Side-chain choices for a minibinder against a DUF1292 domain-containing protein

How does a small helical protein hold on to a surface crowded with negative charge? This site on a DUF1292 domain-containing protein mixes aspartates and glutamates with hydrophobic and aromatic side chains, spread over strands, loops and helices. Carboxylates are comfortable in water, so a binder that covers them must make up for the water it displaces.

Target sequence: MKKYWETGEKNDFGKECYKLHFSQFYEEDDENVVAGFVQDETDENIFIYVSKELNVEYDTLFADSIEDAKHQIEDMLIDHWNDEIDYLENRIKSFQDEE

Starting binder sequence: SLEARMEAFIRRKAADLSPEVREEIIARALRRFRAVREAVERVNEELAELGPESARHLARQEGKKILMSANVRIAREVLEEVREEERRR

Co-folded model of the target and the binder:
């Protein structure tokens, strides 16, 4: 599958860890994990997430559910990639000296 | 919106408090969060004209992450502050 969420083992606090796999070209690689999260051990609406793609080693977010947390992380990735597109487009325009 | 999520969280965590105290927590948290958002936006605006392209790009990405983190941090901080104030009365 090109994109899917893996439900991992429970951590020491009984909370399941979730990992987002993404392979643009359907290549199987252990390094296809672009983000992961776990529900906070005490607050059910706080989620701890990590993502090398987003350059986040540890941070938190509010979500109504595990499904909502998945959607927010996917949206953050999309926003990140859109920002990269905007940056490169501006760089191309600058290189072309069209102003 | 991040503001709506912050408000919903506070309403759930402060459900045991009076409506007046709960609304004060929400108002205080939103004021602090909006101040962070305004600071992030000001930095981005200043870099849009003067900074190198890589600095502008990085600032936009970091600003989004700063707001996501501040959302949870501020809500927790204000809840604790007001609960401590209530205990001392």
């Amino acid at each position: 599958m090109k994109k899917y969420w893996e439900t991992g083992e429970k951590n020491d606090f009984g909370k399941e860890c979730y990992k987002l796999h993404f392979s643009q070209f359907y290549e199987e690689d252990d390094e296809n994990v672009v983000a992961g999260f776990v529900q906070d051990e005490t607050d059910e609406n706080i989620f701890i997430y990590v993502s090398k793609e987003l350059n986040v080693e540890y941070d938190t977010l509010f979500a109504d559910s595990i499904e909502d947390a998945k959607h927010q992380i996917e949206d953050m990735l999309i926003d990140h990639w859109n920002d990269e597109i905007d940056y490169l487009e501006n760089r191309i325009k600058s290189f072309q000296d069209e102003e | 919106s991040l503001e709506a999520r912050m408000e919903a969280f506070i309403r759930r965590k402060a459900a045991d408090l009076s409506p007046e105290v709960r609304e004060e927590i929400i108002a205080r948290a939103l004021r602090r969060f909006r101040a962070v958002r305004e600071a992030v936006e000001r930095v981005n605006e200043e870099l849009a004209e003067l900074g190198p392209e890589s600095a502008r790009h990085l600032a936009r990405q970091e600003g989004k992450k700063i707001l996501m983190s501040a959302n949870v941090r501020i809500a927790r901080e204000v809840l604790e502050e007001v609960r401590e104030e209530e205990r001392r009365r």

All structures and effects on binding described here are computed, and none is measured. Each variant makes one change to the binder and is compared with the reference, the best design so far, beginning with the starting sequence.

1. What does a hydroxyl add when we make F9→Y in the binder's first helix? Prediction: binding is expected to stay about the same. Tyrosine keeps the packing against target I46 and F62 and adds a hydrogen bond to target D43. Binder R76, however, loses its salt bridge to target D40, which may cancel the gain.

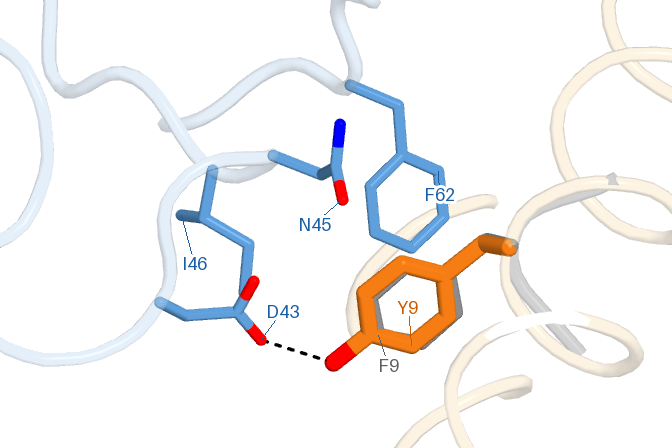
F9→Y beside target D43, N45, I46 and F62, with the old side chain gray, the new one orange and target residues blue. Each close-up shows one of several predicted models, with close polar atoms joined by dashes; a bond that most other predictions lack is treated as absent in the text.

2. How does S69→H fare in the binder's third helix? Prediction: the change is expected to hurt. Serine hydrogen-bonds to D59 on a target strand, whereas the histidine variant cannot be placed reliably. The ring may be too bulky for this spot.

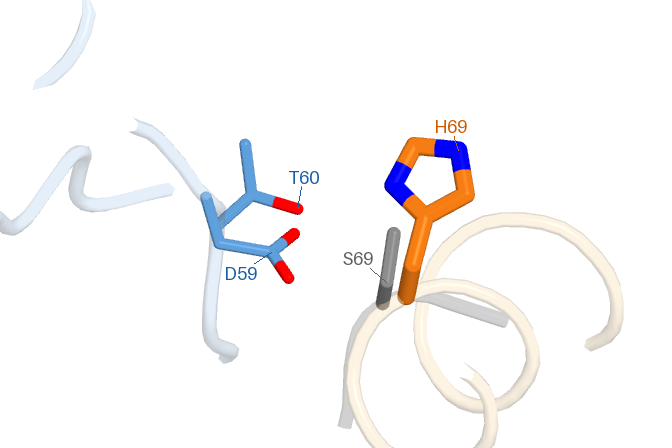
S69→H near target D59 and T60.

3. What happens if N71→G removes a side chain from the same helix? Prediction: modelled binding is essentially unchanged. Asparagine rests against target F62, which glycine only grazes. Binder A75 also leaves that ring, but binder L2 and M6 move against it, perhaps compensating.

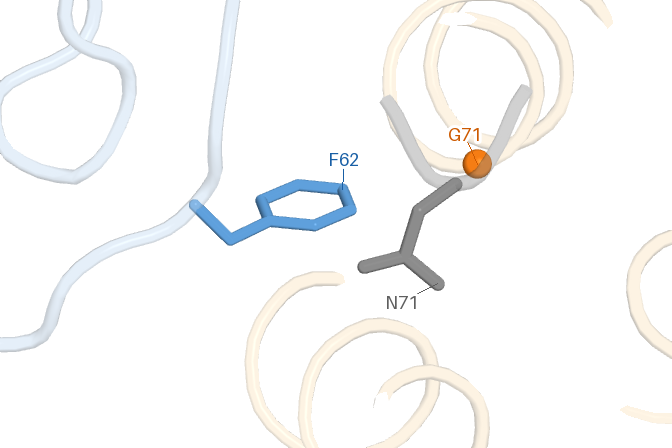
N71→G next to target F62.

4. Does E53→W, near the start of the third helix, make a difference? Prediction: it is expected neither to help nor to hurt. Tryptophan keeps glutamate's contact with target Y87 and reaches target N90, while binder K65 loses touch with target V56. The added bulk seems to bring no net benefit.

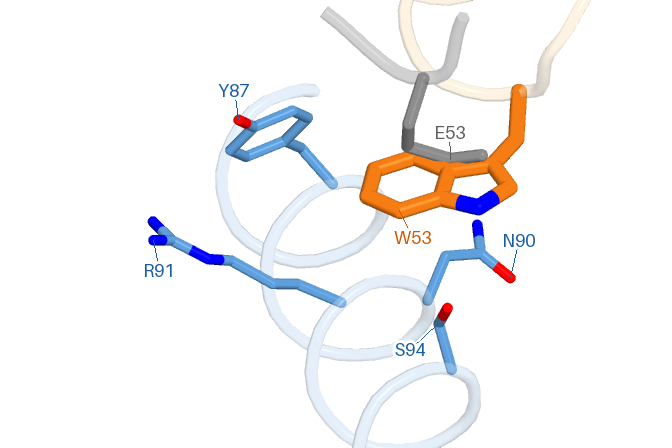
E53→W with target Y87, N90, R91 and S94.

5. What if M68→R puts a charge in the middle of the interface? Prediction: this is predicted to boost binding, and the variant becomes the reference. Methionine lies against target L61 and M76. Arginine retains the M76 contact and hydrogen-bonds to target Y49, although binder K65 loses its bond to the backbone of target L54. Arginine probably suits this spot because it offers both a stem for packing and a polar tip.

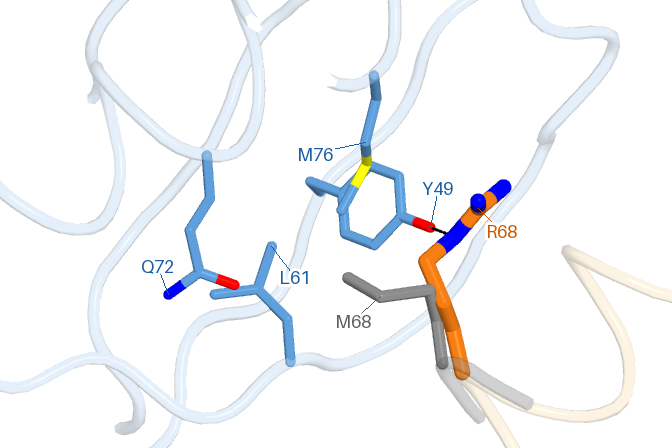
M68→R among target Y49, L61, Q72 and M76.

6. One helical turn away, what does K64→T do? Prediction: predicted binding is weaker. Lysine forms salt bridges with D79 and D83 on a target helix, while threonine finds no lasting partner. The links from binder R60 to target D83 and from binder R68 to target Y49 also disappear. These carboxylates appear to call for reach and positive charge.

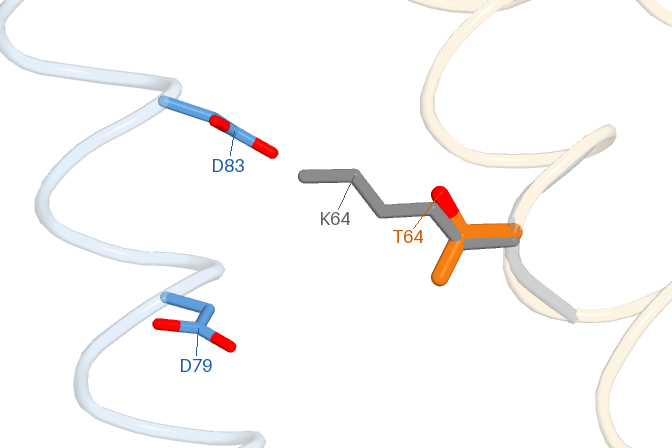
K64→T opposite target D79 and D83.

7. How much does one extra carbon matter in V72→I? Prediction: it is predicted to diminish binding sharply. Valine nestles against I46, T60, L61 and F62 on the target's strands. The isoleucine variant yields no trustworthy arrangement, so crowding is a plausible but unconfirmed cause.

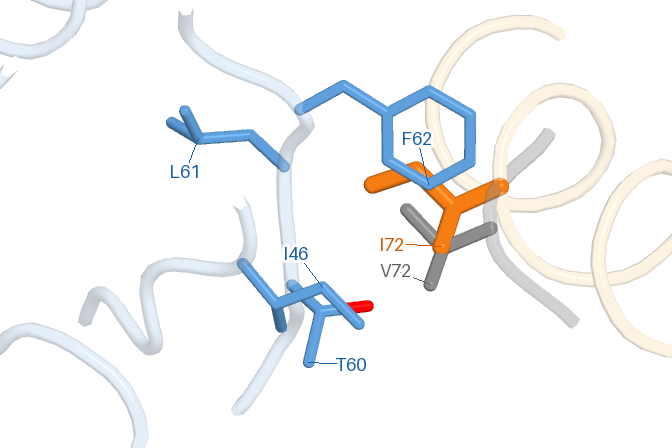
V72→I with target I46, T60, L61 and F62.

8. Back at binder position 53, what comes of E53→L? Prediction: predicted binding is stronger, and leucine joins R68 in the reference. Where glutamate contacts target Y87, leucine also covers target N90 and R91, and binder S54 settles against Y87 too. Since tryptophan brings no gain here, shape probably matters as well as hydrophobicity.

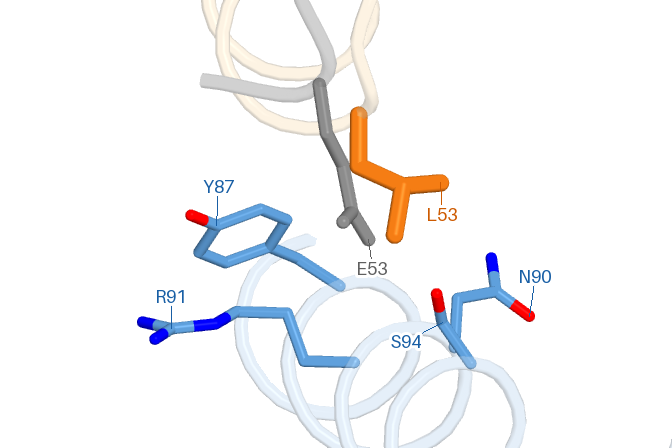
E53→L with target Y87, N90, R91 and S94.

9. What if V72→L moves the branch point away from the backbone? Prediction: the change is expected to hurt badly. Leucine keeps target T60 and L61 but loses valine's contact with target F62. Binder N71 also leaves F62, and binder R12 trades its hydrogen bond to target N45 for contact with that ring. The longer side chain seems to disturb its neighbours.

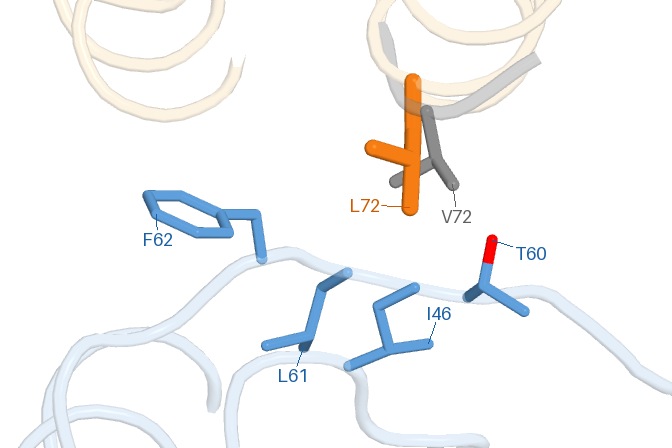
V72→L with target I46, T60, L61 and F62.

10. Near the binder's N-terminus, what follows from R5→S? Prediction: predicted binding is far weaker. Arginine lies along target F62 and Q72 and forms a salt bridge with target D68. Serine retains only the F62 contact, suggesting that the long, charged side chain is an anchor.

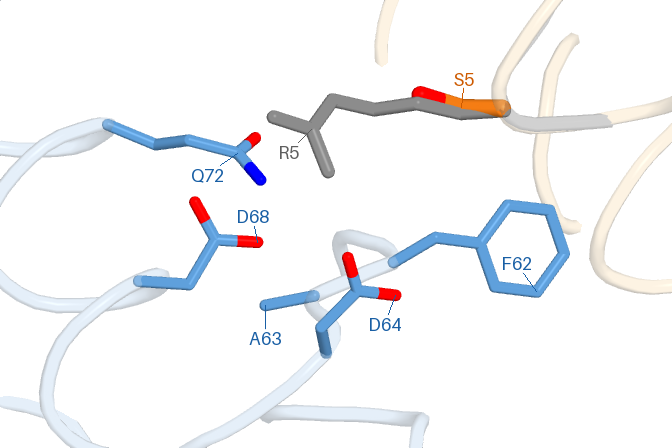
R5→S near target F62, A63, D64, D68 and Q72.

11. Does the kind of positive charge matter in R12→K, also in the first helix? Prediction: computed binding holds about level. Lysine keeps the hydrogen bond to target N45 and pairs with target E44 in place of D64. Binder H57 and Q61 gain hydrogen bonds to target E84. With alternative acids nearby, either cation can apparently find a partner.

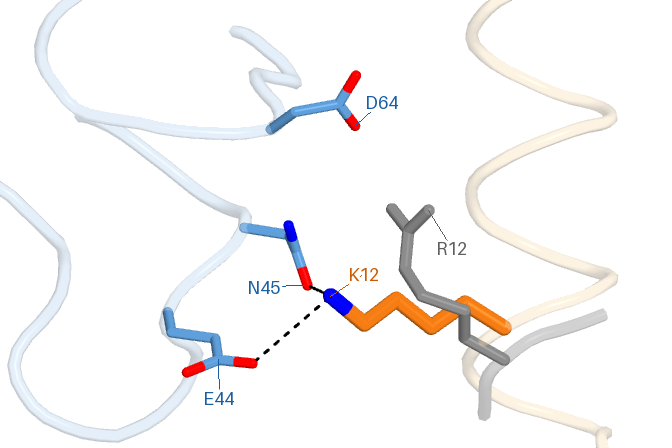
R12→K beside target E44, N45 and D64.

12. What about going smaller with S69→G? Prediction: little effect on binding is expected. Glycine gives up the hydrogen bond to target D59 and only brushes target D59 and T60. Elsewhere, gains such as binder M6 meeting target F62 accompany losses such as the bridge from binder R12 to target D64. Together with the histidine result, this suggests that small size matters more than the hydroxyl.

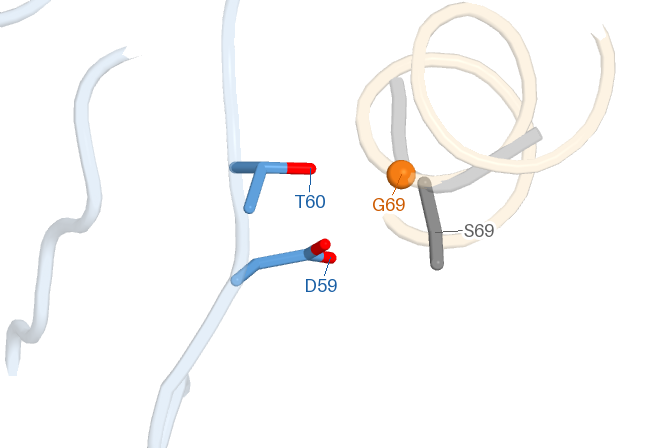
S69→G near target D59 and T60.

13. How does an acidic target respond to S54→D, early in the third helix? Prediction: modelled binding is much as before. Aspartate preserves serine's packing against target Y87 and adds a hydrogen bond to it. The cost of partly removing a carboxylate from water may offset that bond.

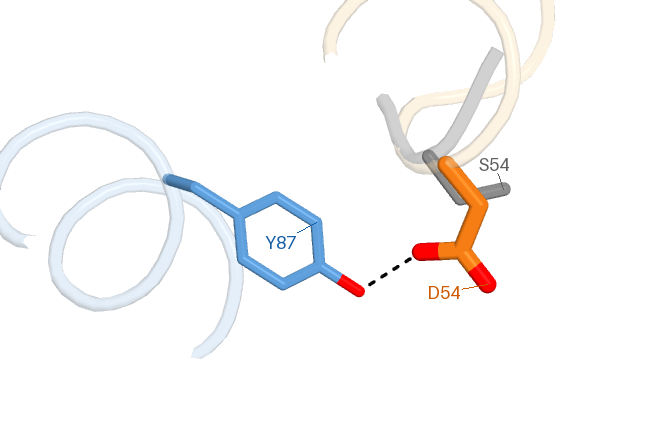
S54→D next to target Y87.

14. Can a hydrophobic side chain stand in for arginine in R5→I? Prediction: the change is predicted to diminish binding. Isoleucine touches target F62 but loses target D68 and Q72, and binder K13 replaces binder R12 in bonding to target N45. The penalty is milder than with serine, perhaps because isoleucine offers more nonpolar surface, but neither supplies the salt bridge.

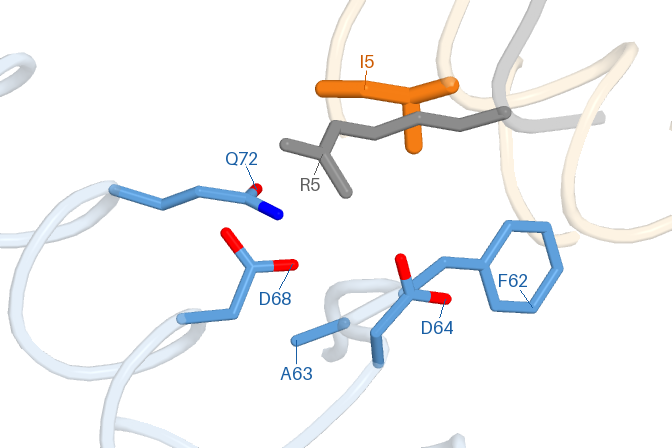
R5→I near target F62, A63, D64, D68 and Q72.

15. What does Q61→V do midway along the third helix? Prediction: it is expected to help, and valine is carried into the reference. Glutamine hydrogen-bonds to target H80, whereas valine merely skims target D83, and binder L53 loses its contact with target Y87. These contacts do not explain the improvement.

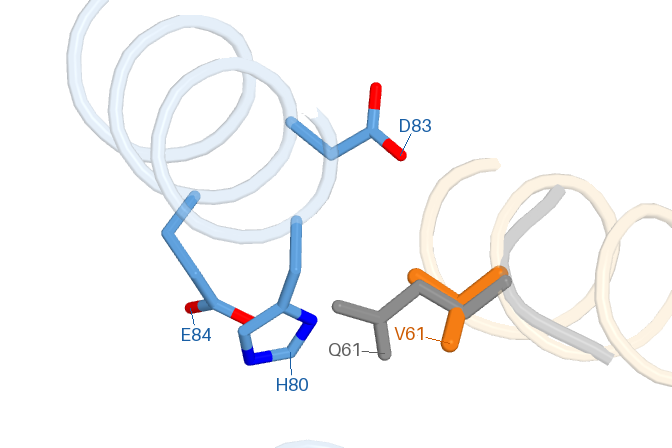
Q61→V with target H80, D83 and E84.

16. Does M6→I in the first helix alter anything? Prediction: predicted binding is weaker. Both side chains make only glancing contact with target F62, though binder F9 loses its contact with target D43. The cause is unclear; a β-branched residue may sit less comfortably in this part of the helix.

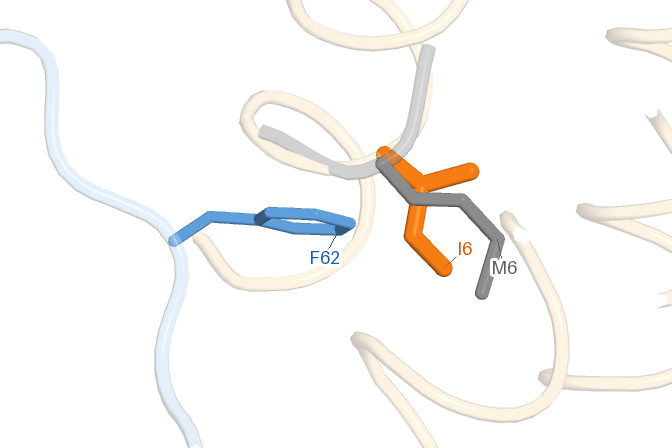
M6→I next to target F62.

17. With V61 now in the binder, how does V72→L fare? Prediction: once again, predicted binding is far weaker. This time leucine keeps target I46, T60 and F62 but loses L61. Binder F9 parts from target D43, and binder R68 from target Y49. The details differ, yet every enlargement tried here points to a close fit around valine.

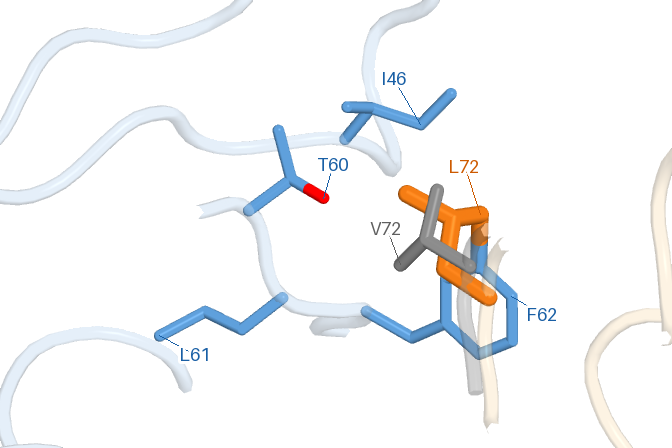
V72→L among target I46, T60, L61 and F62.

18. What if H57→Y exchanges one ring for another in the third helix? Prediction: this is expected to hurt greatly. Histidine fits against target D83, E84 and Y87 and hydrogen-bonds to E84. The tyrosine variant has no dependable modelled position, so we can only suspect that its longer ring does not fit.

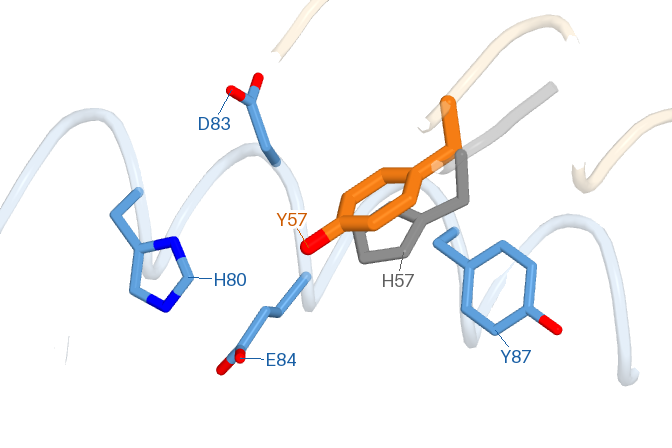
H57→Y with target H80, D83, E84 and Y87.

19. Can histidine take over arginine's role in R68→H? Prediction: it is predicted to diminish binding severely. Histidine still meets target M76 but loses the hydrogen bond to target Y49, even as binder K65 regains its bond to the backbone of target L54. Like methionine, it is shorter than arginine and largely uncharged, which may be why both fall behind.

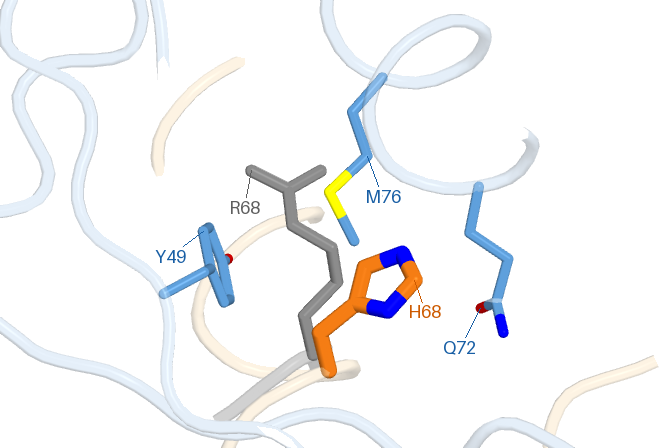
R68→H near target Y49, Q72 and M76.

The best design overall combines M68→R, E53→L and Q61→V, and its predicted binding is far stronger than that of the start, with a confidently modelled interface.

Final binder sequence: SLEARMEAFIRRKAADLSPEVREEIIARALRRFRAVREAVERVNEELAELGPLSARHLARVEGKKILRSANVRIAREVLEEVREEERRR

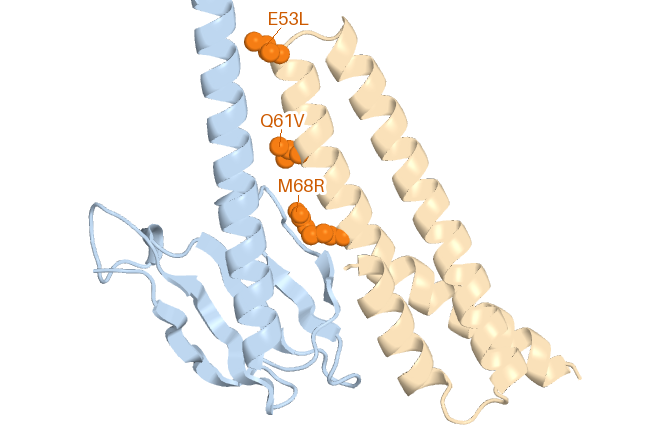
The final complex, with the target pale blue, the binder pale orange and the changed binder side chains L53, V61 and R68 as orange spheres.

What, then, does this target want? The predictions favor long, positive side chains that reach particular partners: binder R5 to target D68, binder K64 to target D79 and D83, and binder R68 to target Y49 and M76. Binder K13, R60 and R76 add further salt bridges, though no variant tests them directly.

Among these charges, the predictions favor closely fitted shapes. Binder V72 sits on the strand patch around target I46 and F62, flanked by an aromatic residue at binder position 9. Along the target helix, binder H57 meets target E84 and Y87, and binder L53 meets target N90 and R91. Valine is preferred to glutamine at binder position 61, for reasons that remain unclear. Binder position 69 does best when small, and position 12 accepts arginine or lysine.

The binder changes to avoid, on these predictions, are enlarging V72, putting tyrosine at 57, histidine at 69 or isoleucine at 6, and replacing the long cations at 5, 64 and 68 with shorter, neutral side chains.